Designing a minibinder against a RelE/ParE family toxin

The target is a bacterial RelE/ParE family toxin from a type II toxin-antitoxin system: MRYDVILRAKARDEAVEAARYIAEHASLEAALRWYEGFEDTVGALSTMPARFSLARENGAVAGCELRQVIFKSHRVIFTICARQVHILHIRHVARAVLEGGDLEL

The starting design is an 81-residue minibinder: MKKLLKKKSKKGKFLEKAFAKNEELRKLKGPEGLRNIDFVIDLSSSKDERKARFLFFRALQLPPEEAEKFWERVFEYVEKR

Here is the predicted structure of the unmutated complex.
Amino acid sequence: MRYDVILRAKARDEAVEAARYIAEHASLEAALRWYEGFEDTVGALSTMPARFSLARENGAVAGCELRQVIFKSHRVIFTICARQVHILHIRHVARAVLEGGDLEL
Amino acid sequence: MKKLLKKKSKKGKFLEKAFAKNEELRKLKGPEGLRNIDFVIDLSSSKDERKARFLFFRALQLPPEEAEKFWERVFEYVEKR
């Protein structure tokens, strides 16, 4: 069974910001490779996305099961709805856990 | 901007596609409308297409003058490689 993987606008902006940071502090080439790998990682969620662990934020929003996958130094927070995987946030692993009011659905 | 597109390079062709798509979408929706669009991950995308998508999304975040300068730097980078 395959899922459509939806990169929501907020998560898209967060991924672009992560790559922009790498471009600024390392190189454009490194940023491009990072972004390519990011898309590989989220694309893999098209199959068996429920195999990944619940995020620490799980339970912050009623009726919304939050899972995560790690890519490099970032947590990719997602939820599964019907035949879709929605990528909600990309957060550096050192950042604090999101609270319900800070989650953008 | 078009002057940079006249320079031939293997890497320049995928950037030409990304630039053209960027200009098309800016014309149709404007930058604010484009910033709020969700994106369906395309599993069949090549590695070059994924890289171009980052450049495309980055350019959309910028005001037109900054986006133009951004693309100039990207094309210069590709021409040196």

The site spans a target strand, V5 to L7, and neighboring helices. A binder loop pairs with the strand through backbone hydrogen bonds, while the binder's third helix covers a hydrophobic patch formed by target V16, A19, L32 and Y35. Charged target residues border the patch, including R12, D13, E36, E39 and D40.

All structures and binding outcomes here come from computation, not measurement. Each candidate adds mutations to the working design, the best sequence so far.

1. What do D38→I and F39→M do to the binder's loop? D38 rests against target I6 and R8 and hydrogen-bonds to the backbone of A9, while F39 pairs backbones with target L7. The candidate is predicted to bind much more weakly, with no reliable placement on the target. Isoleucine cannot make aspartate's side-chain hydrogen bond, which may loosen the loop, though either mutation could be responsible.

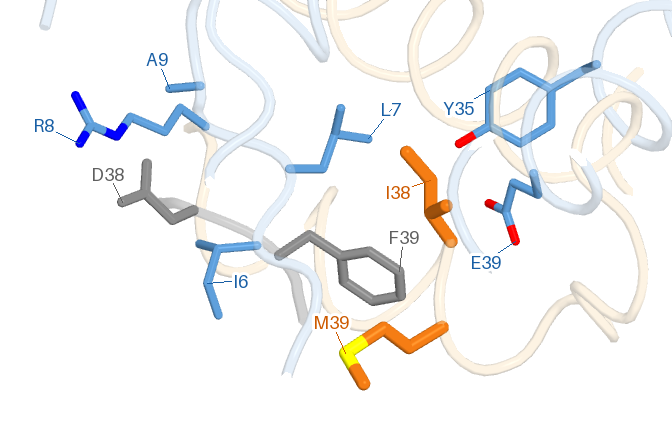
D38→I and F39→M are overlaid on the earlier pose near target I6, L7, R8 and A9, with old side chains gray, new ones orange and target residues blue. In every panel, a dashed line is a polar contact in that particular model; the text goes by what most predictions agree on, which may be fewer bonds.

2. How does the binder respond to R53→F and K69→E? R53, in the third helix, forms a salt bridge with target E39; K69, in the fourth, has no lasting target contact. Predicted affinity is far lower, and the binding geometry becomes uncertain. Trading a complementary charge for a nonpolar ring is the likelier cause, although K69→E may contribute.

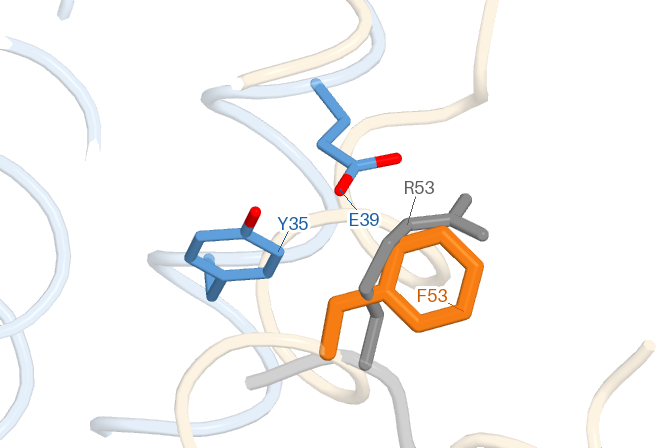
R53→F is overlaid on the earlier pose beside target Y35 and E39.

3. What about I37→R with R53→N? The backbone of loop residue I37 hydrogen-bonds to target R12, and R53 pairs with target E39. The modelled interaction gets much weaker, leaving no dependable pose. Asparagine is polar but uncharged, so it cannot replace the salt bridge, and the new arginine may also repel target R12.

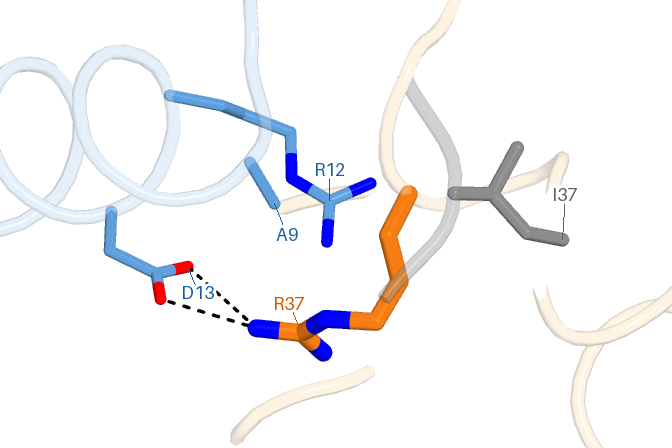
I37→R is shown with target A9, R12 and D13.

4. What happens with F39→Y and L55→F? F39 makes the loop's backbone bond to target L7, and L55 sits against target L32 from the third helix. This candidate is predicted to bind more tightly and becomes the working design. Both contacts persist, although binder L34 loses its backbone bond to target R12 and binder K51 its packing against target E36. Phenylalanine may cover the hydrophobic patch more fully, but neither mutation can be credited alone.

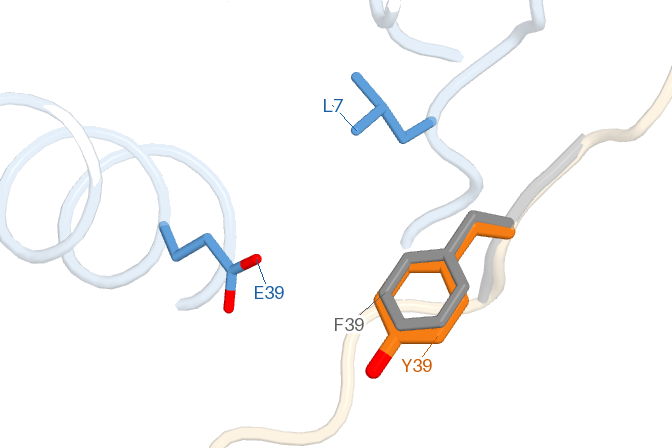
F39→Y is shown beside target L7 and E39.

5. How do the loop mutations I37→L and L43→P fare? I37 offers its backbone to target R12, while L43 lies against target G43. Predicted affinity is higher, and both are carried forward. L37 keeps the backbone bond, P43 only grazes target G43 and S46, and binder L34 regains its bond to target R12. Proline might stiffen the loop in a useful shape, or leucine might seat it better.

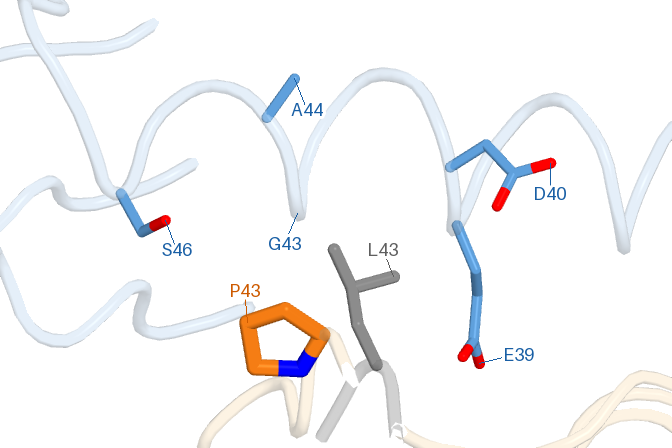
L43→P is shown near target G43, A44 and S46.

6. Do F19→R and E24→R in the first helix make a difference? Neither original residue touches the target consistently. The pair is predicted to be neutral, so the working design stands. Binder F57 picks up a contact with target L7, but neither arginine finds a steady partner, which may be why so little changes.

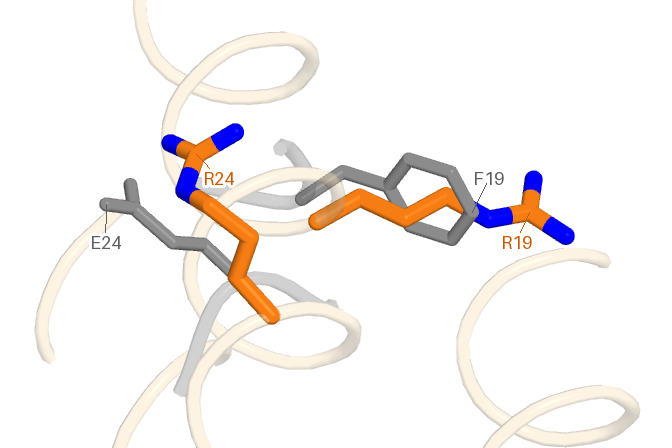
F19→R and E24→R are shown with no target residue close enough to draw.

7. What follows from F55→N and F57→Y in the third helix? F55 leans on target L32, and F57 on target R12 and V16. Together the mutations are predicted to be strongly deleterious, and no trustworthy pose emerges. Both add polar groups at a largely hydrophobic surface, where shedding water without gaining a hydrogen bond would probably be costly.

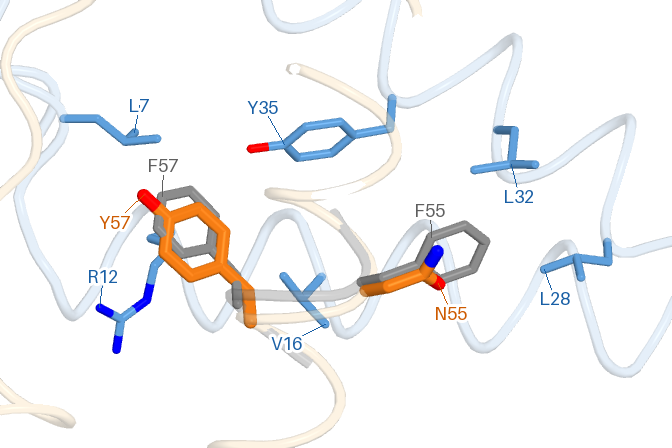
F55→N and F57→Y are shown among target R12, V16, L32 and Y35.

8. How does the same helix take K51→Y and F57→M? K51 touches target L32 and forms a salt bridge with target E36, while F57 covers target R12 and V16. The modelled interaction gets weaker. Y51 retains only the L32 contact; M57 keeps both partners and adds target Y35. Binder R50 gains a salt bridge to target E39, but apparently this cannot offset losing the lysine's charge, the phenylalanine's ring, or both.

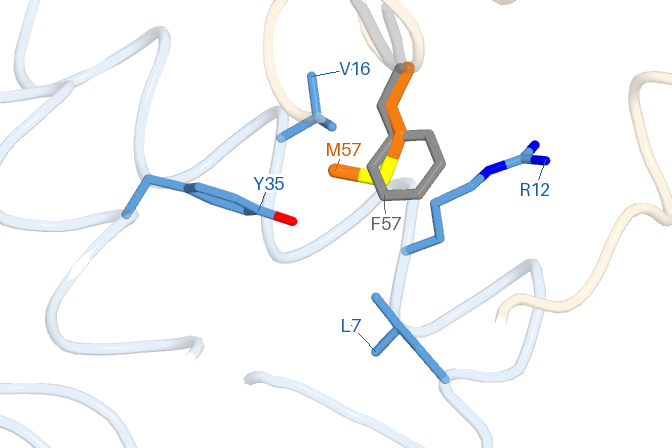
F57→M is shown with target L7, R12, V16 and Y35.

9. What is the effect of N36→E and Y77→W? N36, in the second helix, brushes target A9. Y77, in the fourth, contacts target L28, E29 and L32 and hydrogen-bonds to E29. Predicted affinity is essentially unchanged, and neither mutation is kept. The new glutamate remains peripheral, while W77 preserves the hydrogen bond and both leucine contacts, suggesting that it can do tyrosine's job. Elsewhere, binder F55 reaches target L28 and binder V40 leaves target I6.

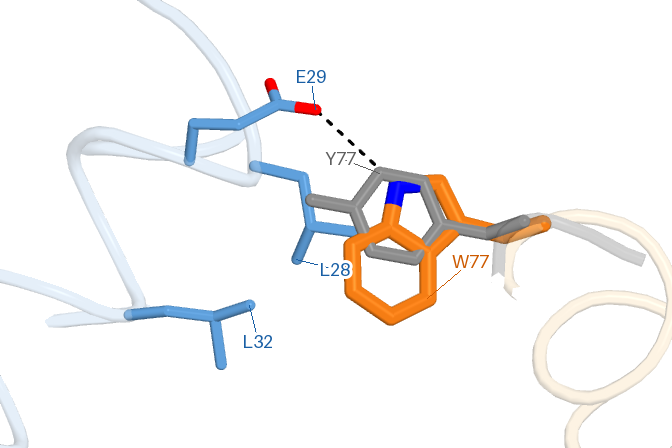
Y77→W is shown against target L28, E29 and L32.

10. Where do P43→Q and F57→N lead? P43 skims target G43 and S46, and F57 presses against target R12 and V16. The candidate is predicted to bind far more weakly. Q43 settles against target G43 and binder Y39 against target L7, but N57 keeps only the R12 contact. A small polar side chain probably leaves target V16 poorly covered, though removing the proline could also matter.

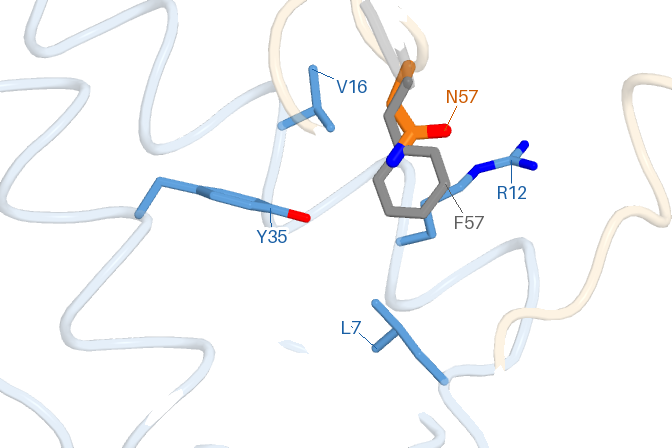
F57→N is shown near target L7, R12, V16 and Y35.

11. What do K51→L and Q61→E change along the third helix? K51 contacts target L32 and pairs with target E36; Q61 hydrogen-bonds to target D13 and touches target V16. Predicted affinity is lower. Leucine still reaches L32 but forms no salt bridge, E61 puts a negative charge beside D13, and binder F54 loses contact with V16. Both mutations plausibly make a poorer match for the site's acidic rim.

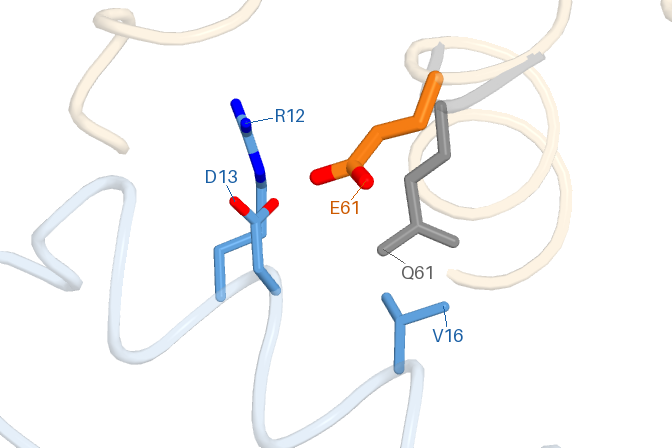
Q61→E is shown beside target R12, D13 and V16.

12. How does F54→K combine with R81→K? F54 sits in the middle of the interface against target V16, A19, L32 and Y35, while the terminal R81 forms a salt bridge with target E29. The modelled interaction becomes far weaker, and the binder cannot be placed with confidence. Since R81→K preserves the charge, the main suspect is F54→K, which would bury a charge in the hydrophobic patch.

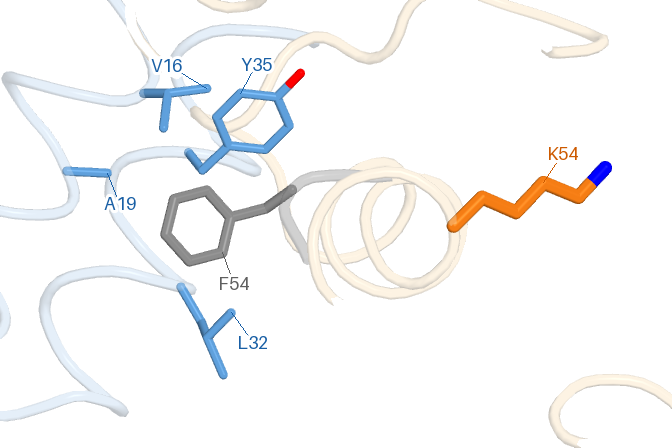
F54→K is overlaid on the earlier pose among target V16, A19, L32 and Y35.

13. What comes of F19→R and L28→T in the binder's first helix? Neither F19 nor L28 makes a stable target contact. The pair is predicted to be beneficial and joins the working design. The new residues also stay off the target, while binder P43 now rests on target G43 and binder F57 on target L7. An indirect shift is possible, but the contacts do not clearly explain the gain: the L7 contact also appears in candidate 6.

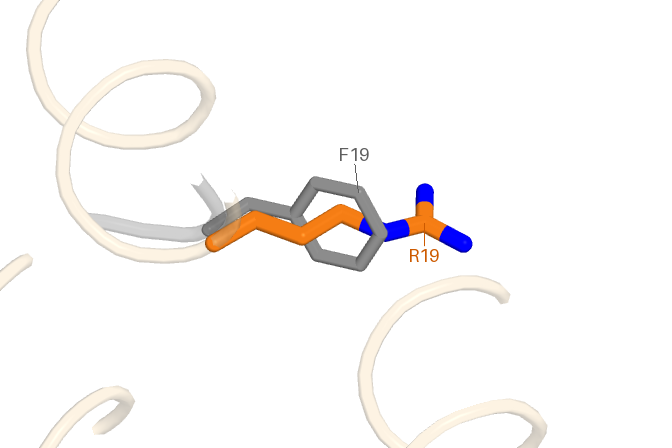
F19→R is shown with no target residue within drawing distance.

14. What happens when L37→E accompanies R53→I? L37 bonds through its backbone to target R12, and R53 supplies a salt bridge to target E39. Predicted affinity drops sharply. E37 keeps the backbone bond, but I53 scarcely reaches target Y35 and E39. Binder R50 picks up a bridge to E39, among other new contacts, while binder F57 loses target L7 and Y35 and binder P43 loses target G43. Every candidate that replaces R53 fares badly, suggesting that its length and charge matter, though each carries a second mutation.

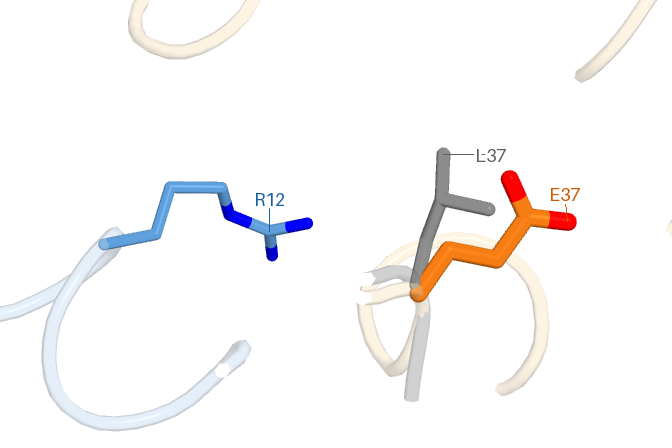
L37→E is shown next to target R12.

15. How do L15→F and Q61→T play out? L15, in the first helix, has no regular target partner, whereas Q61 engages target D13 and V16. This candidate is predicted to bind more weakly. F15 stays off the target, and T61 only brushes D13, perhaps because threonine is too short to make glutamine's hydrogen bond. Other contacts shift too, with binder F57 exchanging target L7 and Y35 for V16.

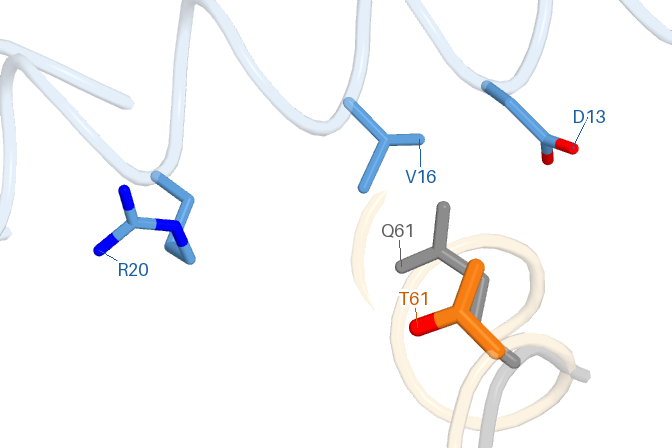
Q61→T is shown with target D13, V16 and R20.

16. What about L60→I with Y77→W? L60, in the third helix, lightly touches target R12, while Y77 rests on target L28 and hydrogen-bonds to target E29. The modelled interaction stays about as strong, so the working design is retained. I60 sits more snugly against R12, and W77 contacts target L28, E29 and L32 without the hydrogen bond. The added packing may just balance the loss of that bond and of binder P43's contact with target G43.

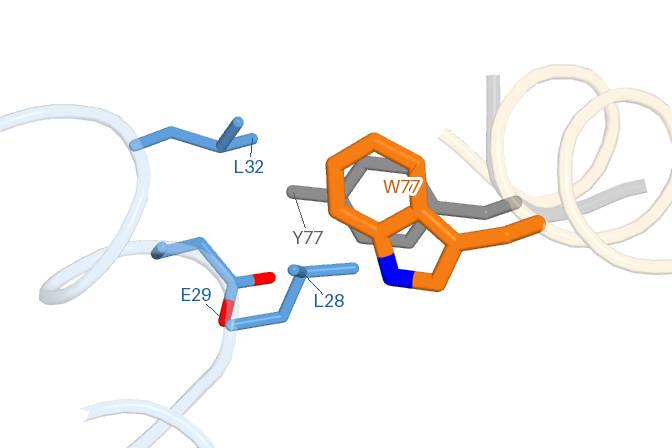
Y77→W is shown alongside target L28, E29 and L32.

17. What do Y39→D and R50→Y bring? Y39 pairs backbones with target L7. R50, in the third helix, lies along target E36 and E39, hydrogen-bonds to the E36 backbone and forms a salt bridge with target D40. The combination is predicted to be highly deleterious, with no convincing bound arrangement. Removing a positive charge and adding a negative one probably suits this acidic surface poorly, though the two effects cannot be separated.

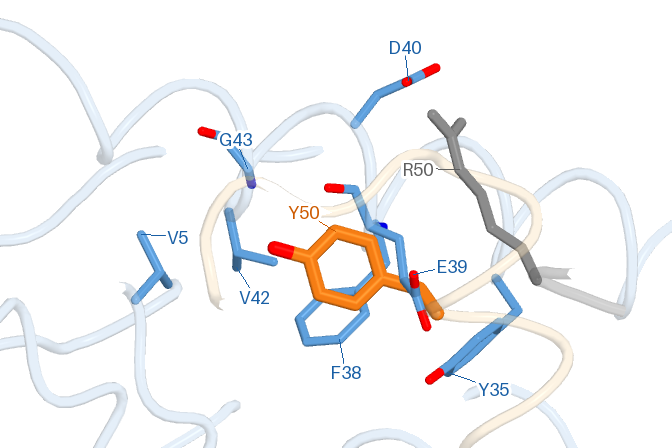
R50→Y is overlaid on the earlier pose near target Y35, E39 and D40.

The best design overall is candidate 13: MKKLLKKKSKKGKFLEKARAKNEELRKTKGPEGLRNLDYVIDPSSSKDERKARFFFFRALQLPPEEAEKFWERVFEYVEKR

It carries F19→R, L28→T, I37→L, F39→Y, L43→P and L55→F. It is predicted to bind much more tightly than the starting design, and its interface is modelled with confidence.

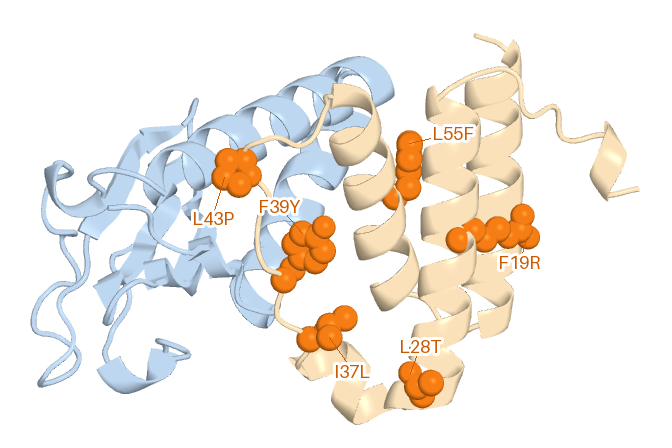
The whole final complex is shown with the target pale blue, the binder pale orange and side chains that differ from the start as orange spheres.

What does this target want from a binder? Because the mutations come in pairs, lessons about single positions are inferences. The predictions favor a loop that pairs with target V5 and L7 through the backbones of binder I41 and Y39, with D38 bonding to target A9 and the backbones of L34 and L37 holding target R12. On the third helix, they favor phenylalanines at 54, 55 and 57 over the hydrophobic patch.

Around that core, they favor long, positive side chains facing the acidic rim: binder R50 for target D40, K51 for target E36 and R53 for target E39. Position 61 appears to need a neutral hydrogen-bond donor long enough to reach target D13, while position 77 accepts tyrosine or tryptophan against target L28. The predictions argue against polar or charged replacements for the three phenylalanines, against removing those salt-bridging residues, and against adding negative charge beside the target's acidic side chains.